# Binder design against Streptomyces acyl carrier protein

Target, acyl carrier protein from Streptomyces: MTATYEDVYRLIQGTLTDTFQVPAQDVRPDAAISTLELDSLAVAELTVMLSEQLGVAVIEGAVTAETTLAEFAQQIESAATGQDSAGHLENR

Starting binder: SNIEEEIERVRRVAIRYKRVNPDVSKEKIREFLDEAAEEISEKFGIEDTDELREIFEDILEEVFNQ

Here is the predicted structure of the unmutated complex.
Amino acid sequence: MTATYEDVYRLIQGTLTDTFQVPAQDVRPDAAISTLELDSLAVAELTVMLSEQLGVAVIEGAVTAETTLAEFAQQIESAATGQDSAGHLENR
Amino acid sequence: SNIEEEIERVRRVAIRYKRVNPDVSKEKIREFLDEAAEEISEKFGIEDTDELREIFEDILEEVFNQ
Repeated sequence: MTATYEDVYRLIQGTLTDTFQVPAQDVRPDAAISTLELDSLAVAELTVMLSEQLGVAVIEGAVTAETTLAEFAQQIESAATGQDSAGHLENR
Repeated sequence: SNIEEEIERVRRVAIRYKRVNPDVSKEKIREFLDEAAEEISEKFGIEDTDELREIFEDILEEVFNQ
């Protein structure tokens, strides 16, 4: 099953509110992850949880102080789409 | 909420990270562990981080010996 951007964003939103207790009003597409009061351990755990749920390898280094939730969701959605091409080299 | 609980959380995250990213380099996990050590030291007011970093090197070896 191919996750859409909306599916990924919703998963991020639910994980942030349910697991990391981020207030729902702070979870907005243009919010930078760094503003959500998550330390790097929490960010790494979030990344691992999303990887487990979506079956993709999410690279921790893609999350910077300026990364927004929308950008994070886009990076994960792209990784999920790219993994489906393991036996095909479309970008070469 | 104590330091041992934080260390165990780091250990479990590192193990899970390797499980979902089997091709991850040892150096990438070491970078994560080094950053976690700095944050834990800051949170608990630890000035001498050598012991904590030795514990995390043991965790790194455990992750890559499985």

All structures and binding outcomes here are predictions, with no experimental measurements behind them.

## R16Y and E35A

With R16Y and E35A, the design is predicted to be a far poorer binder than its parent, the starting sequence. In the parent, R16 on helix 1 forms salt bridges with target E45 and E52, while E35 on helix 2 only grazes target S40. The variant cannot be placed reliably. Losing the bridges is a plausible cause, though neither change is isolated.

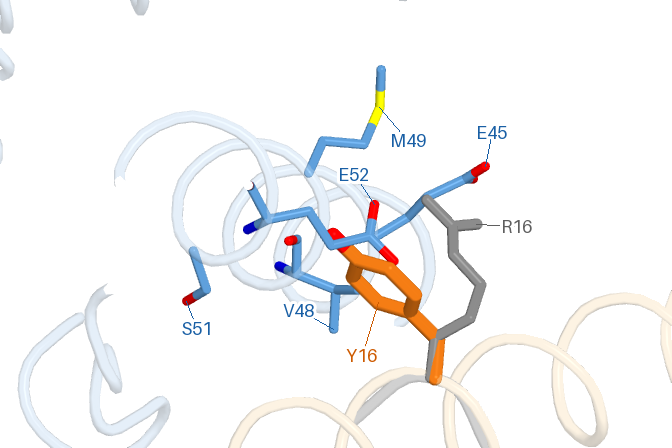
R16Y overlaid on the parent's pose near target E45, V48 and E52, with the old side chain gray, the new one orange and target residues blue. In every panel, a dashed line is a polar contact in that particular model; some don't hold up in repeat predictions, and the text doesn't count them.

## V13S and E39D

The modelled interaction suffers greatly with V13S and E39D. The parent's V13 rests against target L41, A44 and E45, and its E39 hydrogen-bonds to target S40. No dependable pose emerges, but serine offers less nonpolar surface and aspartate has less reach, so either could contribute.

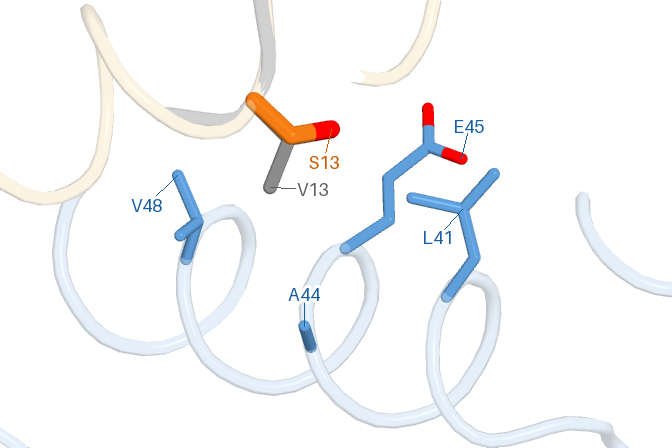
V13S overlaid on the parent's pose beside target L41, A44, E45 and V48.

## R9K, R16A, V20G and E39D

Once R9K, R16A, V20G and E39D are made, the binder is expected to grip far more loosely than the parent. Its placement becomes uncertain. Alanine cannot keep the salt bridges of R16, and glycine removes a side chain that meets target S51 and E52. The other changes may disturb contacts with target L41 and S40.

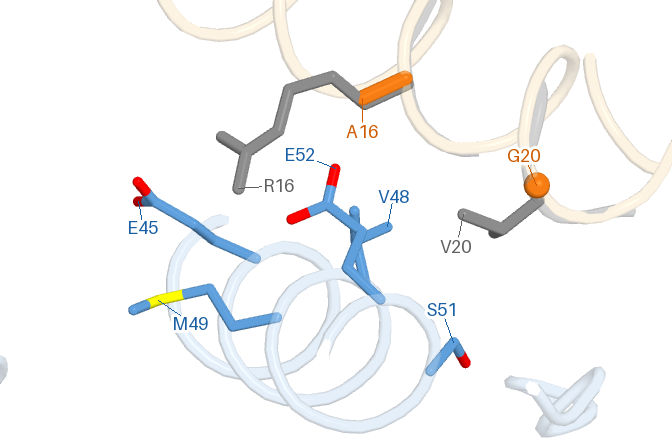
R16A and V20G overlaid on the parent's pose near target E45, V48, S51 and E52.

## E6D and R16E

The predicted effect of E6D and R16E is weaker binding. Binder position 6 stays marginal to target L41. The new E16 still touches target V48, but loses both salt bridges and brings a negative charge near target E52, suggesting that repulsion replaces attraction.

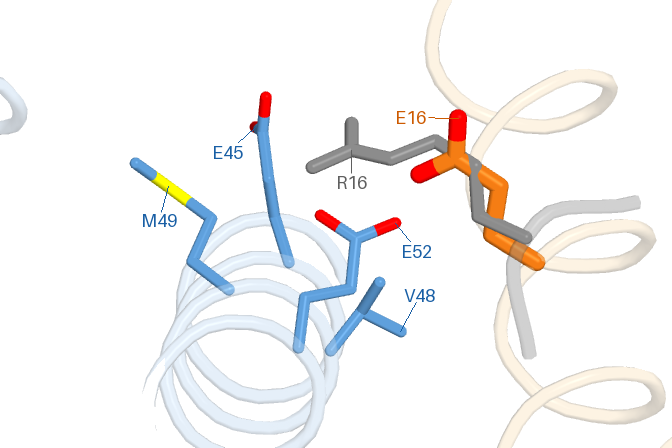
R16E with target E45, V48, M49 and E52.

## E35A and E39G

E35A and E39G give a far poorer predicted binder, with no reliable pose. Glycine cannot reproduce the side-chain hydrogen bonds from binder E39 to target S40, and may also loosen helix 2. This seems a likelier cause than losing the peripheral E35.

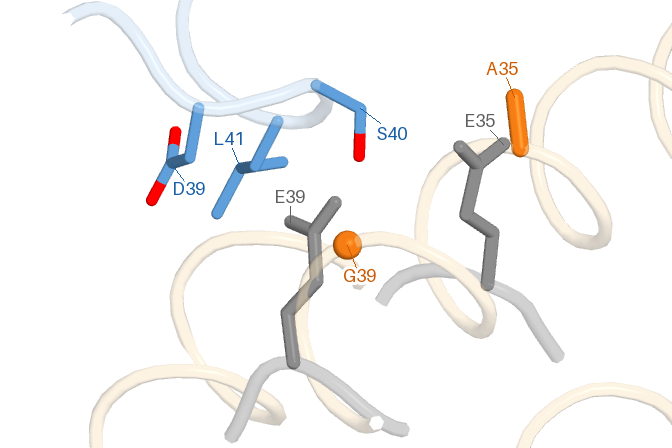
E39G and E35A with target D39, S40 and L41.

## K28F and D34E

The computed interaction benefits from K28F and D34E, and this design becomes the parent. On helix 2, K28 has no lasting target contact, whereas F28 lies against target E60. Binder V24 and S25 also engage E60, and N21 gains a hydrogen bond to the backbone of target V58. Position 34 stays out of contact, so the ring is the likelier contributor, perhaps by settling the binder's loop against the target's.

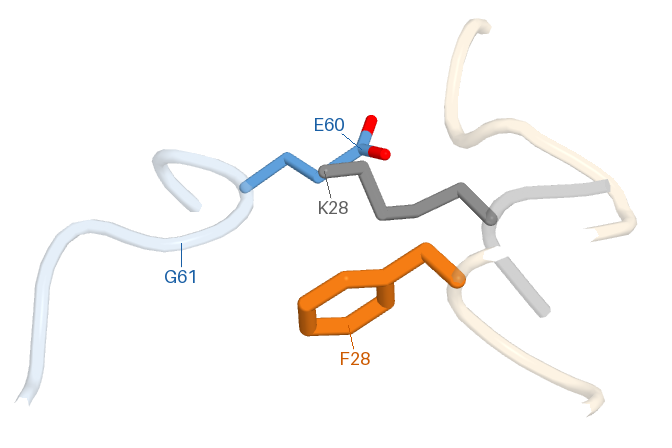
K28F with target E60 and G61.

## N2S, E6D, N21D and V24I

With N2S, E6D, N21D and V24I, the binder is expected to grip more tightly, and all four carry forward. In its loop, D21 keeps the hydrogen bond to target V58 and adds contact with A57, despite the nearby charge of target E60. The larger I24 reaches target V58 as well as E60. Binder S2 and D6 make no stable contact, and R16 loses its bridge to target E45. Fuller loop packing may outweigh that loss.

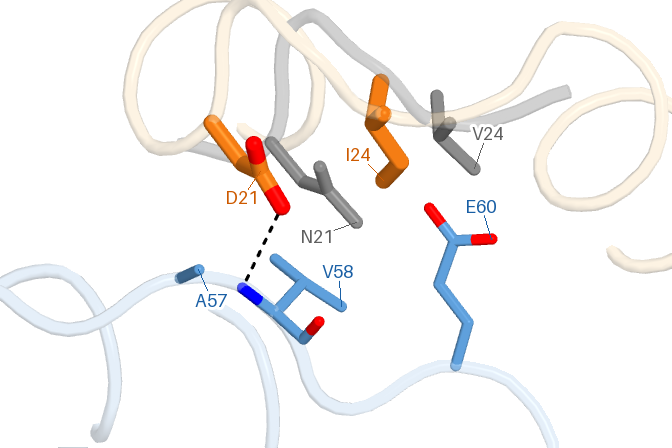
N21D and V24I with target A57, V58 and E60.

## V13I

The predicted effect of V13I is weaker binding. Valine on helix 1 contacts target L41, A44 and E45, while isoleucine loses A44. Both are nonpolar and branched, so the site appears to fit the smaller side chain better.

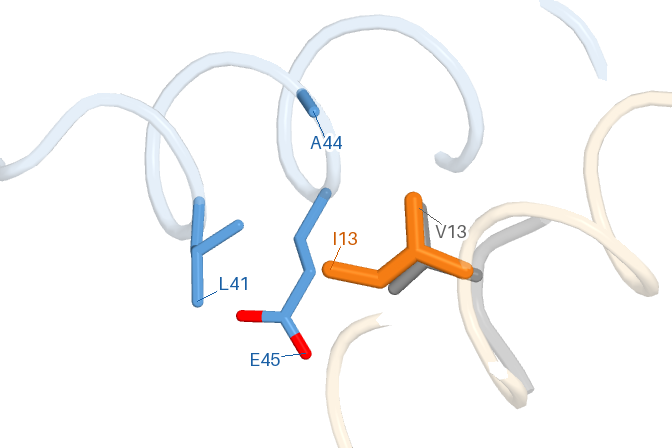
V13I with target L41, A44 and E45.

## R16D, D21M, F32V and E35T

R16D, D21M, F32V and E35T yield a poorer binder in the prediction. D16 loses the salt bridge to target E52, M21 loses the hydrogen bond to target V58, and V32 retains little of the ring's packing against target L41 and A44. T35 stays peripheral. New salt bridges from binder R9 and R19 apparently do not compensate.

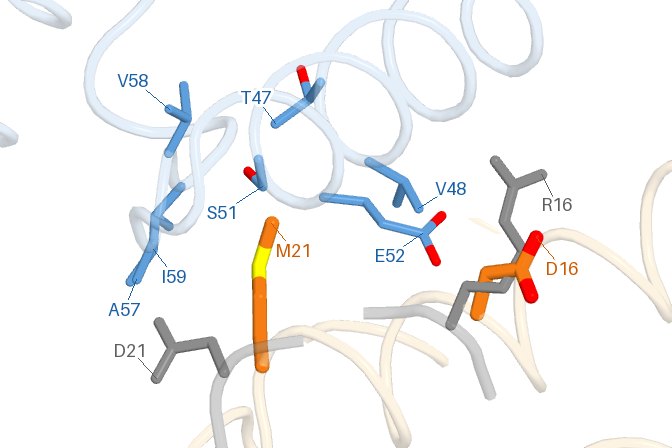
D21M and R16D with target V48, E52, A57, V58 and their neighbours.

## D21M and F28I

The modelled interaction suffers severely with D21M and F28I. In the parent, both positions meet the target loop around V58. Methionine lacks aspartate's hydrogen-bonding oxygens and isoleucine lacks phenylalanine's broad face, but without a trustworthy pose these explanations remain tentative.

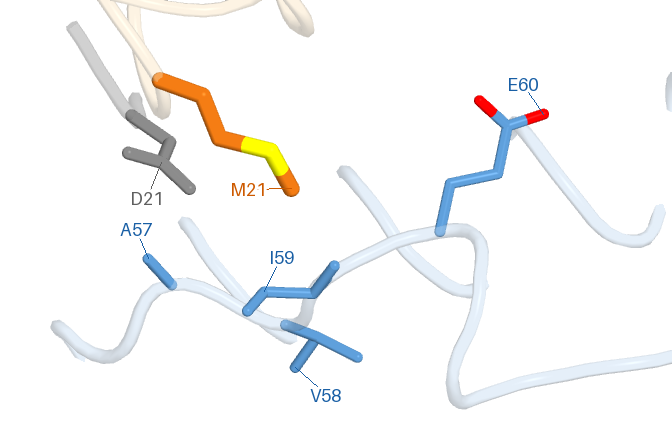
D21M with target A57, V58, I59 and E60.

## S25E and F32W

Once S25E and F32W are made, a far looser grip is predicted. Binder S25 hydrogen-bonds to target E60, whereas E25 hardly reaches it, possibly through charge repulsion. Binder D21 also loses its bond to target V58. W32 keeps the contacts with target L41 and A44, which points toward the loop change without clearing the bulkier ring.

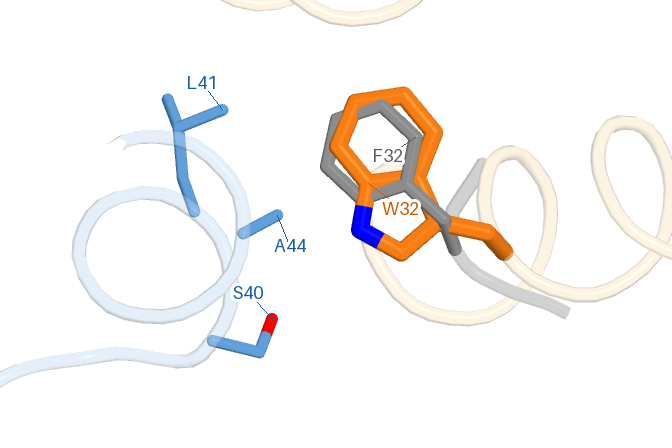
F32W with target S40, L41 and A44.

## R9W and I24A

The expected effect of R9W and I24A is much weaker binding. W9 trades a salt bridge with target E45 for a hydrogen bond and adds contact with target A42. A24 loses touch with target V58 and E60, and binder D21 and F28 also leave V58. Bulk at position 24 may therefore support the surrounding contacts.

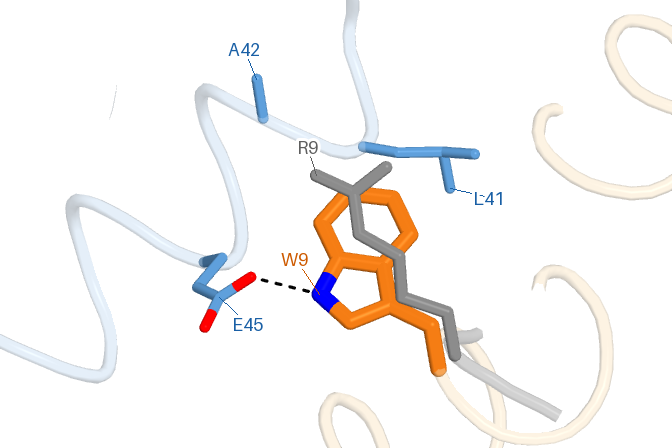
R9W with target L41, A42 and E45.

## D21E and F32H

D21E and F32H make a far poorer predicted binder. The longer E21 only brushes target A57 and V58, and neighbouring loop contacts diminish. H32 keeps target A44 but loses L41, consistent with a smaller, more polar ring suiting that nonpolar patch less well.

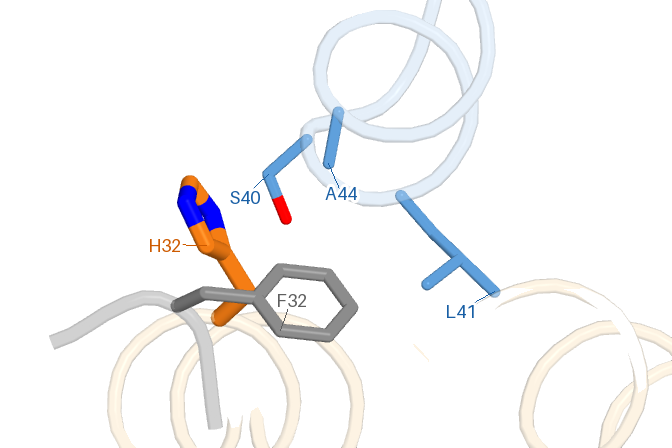
F32H with target S40, L41 and A44.

## Y17I

The computed interaction suffers with Y17I. Tyrosine on helix 1 spans target A44, V48 and V58, while isoleucine reaches only the latter two. The reduced coverage may explain the result, even though binder R16 regains its bridge to target E45.

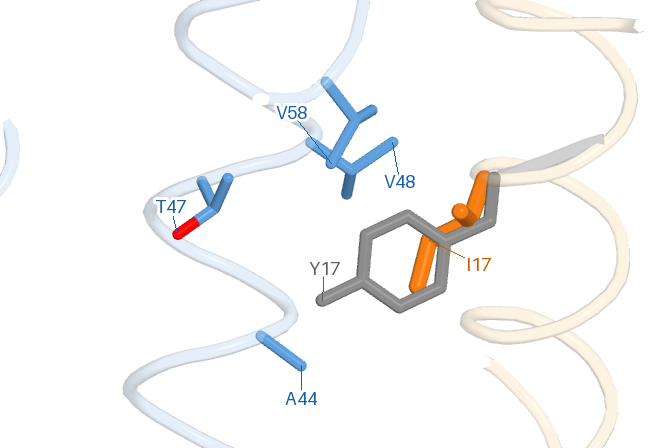
Y17I with target A44, T47, V48 and V58.

## D21N

With D21N, the binder is expected to hold more loosely than the parent. Asparagine preserves the contacts with target A57 and V58, including the hydrogen bond, and removes a like charge near target E60. These local contacts do not explain the loss, although binder I24 and F28 both disengage from target V58.

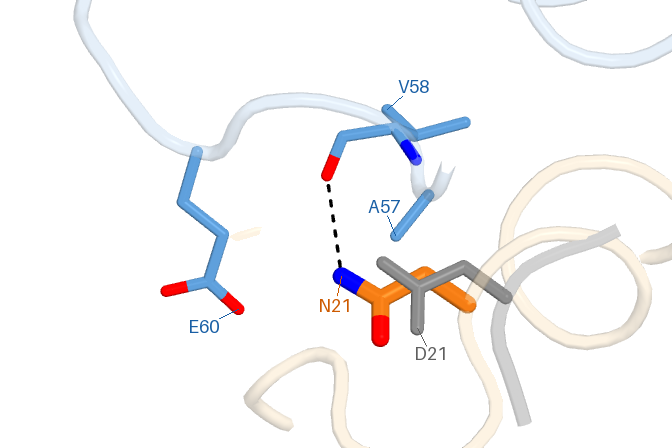
D21N with target A57, V58 and E60.

## V13N, S25Q, F28Y and F32L

The predicted effect of V13N, S25Q, F28Y and F32L is much weaker binding. Polar N13 scarcely meets target L41 and E45, and L32 loses L41. Q25 gives up the hydrogen bonds to target E60, which Y28 only skims. Contacts thin at both the target's helix and its loop, so no single change can be blamed.

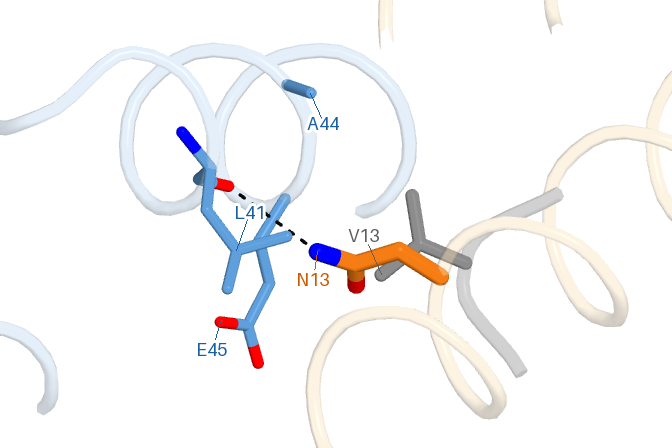
V13N with target L41, A44 and E45.

## R9E

R9E gives a better predicted binder, which becomes the parent. On helix 1, glutamate keeps arginine's contact with target L41 but replaces a salt bridge to target E45 with a close pair of like charges. That would ordinarily be unfavorable, and the contacts do not explain the gain.

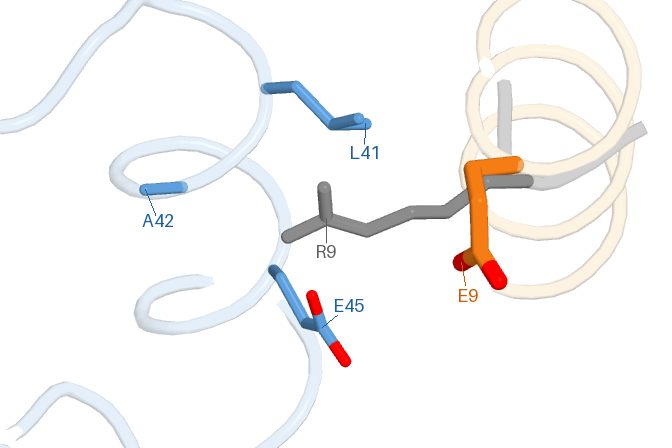
R9E with target L41, A42 and E45.

## Y17I and E35D

The modelled interaction benefits from Y17I and E35D, and both carry forward. I17 keeps target V48 and exchanges A44 and V58 for I59. Binder V20 and I24 also gather around I59, while D21 loses its bond to target V58. This nonpolar cluster may drive the gain. However, Y17I alone scores worse on the earlier parent, so its value seems to depend on E9, D35 or both, although D35 only grazes target S40.

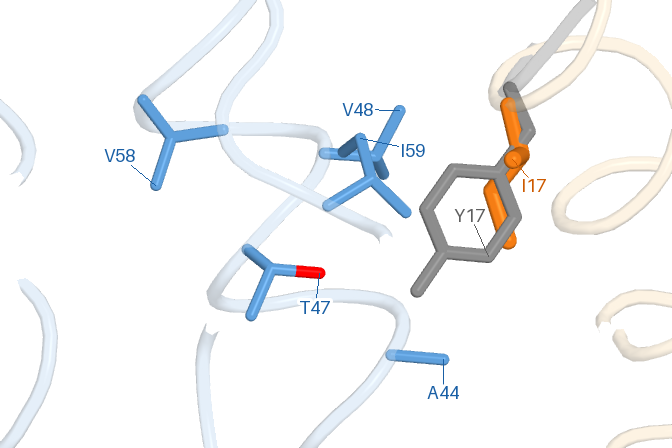
Y17I with target A44, V48, V58 and I59.

## I17A and S25V

Once I17A and S25V are made, the binder is predicted to grip far more loosely. A17 keeps target V48 but loses I59, and binder V20 loses both. V25 makes neither of serine's hydrogen bonds to target E60. New contacts from binder F32 to target V43 and V63 apparently cannot offset these losses.

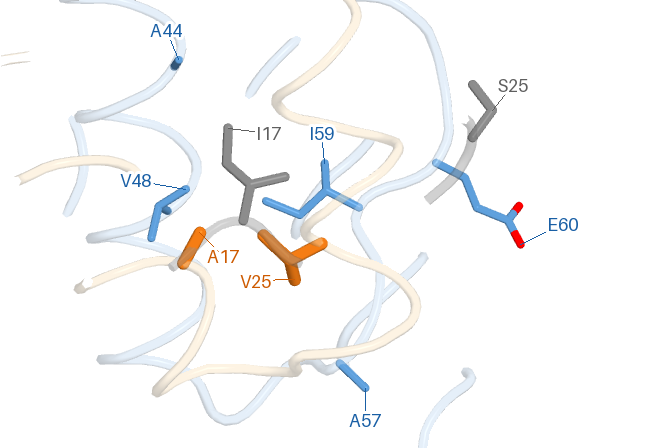
I17A and S25V with target V48, A57, I59 and E60.

## Final design and target preferences

The best design is the one produced by Y17I and E35D, and it is predicted to bind far better than the start. Altogether it carries N2S, E6D, R9E, Y17I, N21D, V24I, K28F, D34E and E35D.

Final binder: SSIEEDIEEVRRVAIRIKRVDPDISKEFIREFLEDAAEEISEKFGIEDTDELREIFEDILEEVFNQ

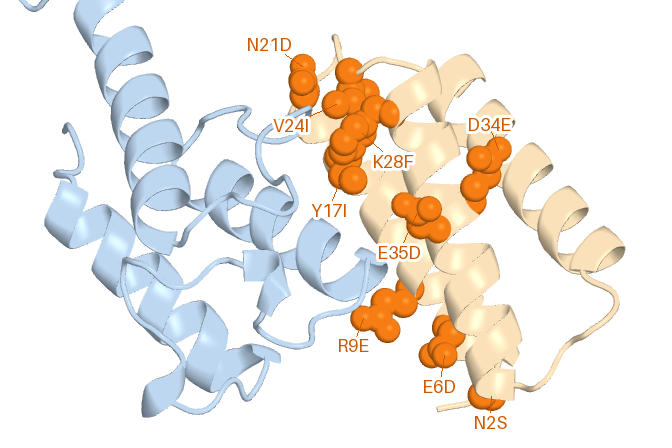
The final complex, with the target pale blue, the binder pale orange and side chains that differ from the start as orange spheres.

Along the target's helix, the predictions favor fitted nonpolar side chains flanked by polar anchors. Binder V13 and F32 cover target L41 and A44, with V10 also against L41. Arginine at binder position 16 pairs with target E45 and E52, and glutamate at position 39 hydrogen-bonds to target S40. Glutamate is preferred to arginine at position 9, for reasons that remain unclear.

At the target's loop, the predictions favor binder I17, V20, I24 and F28 clustered around target I59, serine at position 25 bonded to target E60, and aspartate at position 21 beside target A57. The preference for I17 appears only alongside E9 and D35.

The predictions disfavor removing the positive charge at binder position 16, making position 13 larger or polar, shortening E39, trimming the nonpolar cluster to alanine or glycine, and replacing D21, S25, F28 or F32. Most of these lessons come from combined changes, so they are less certain than those isolated by V13I, D21N and R9E.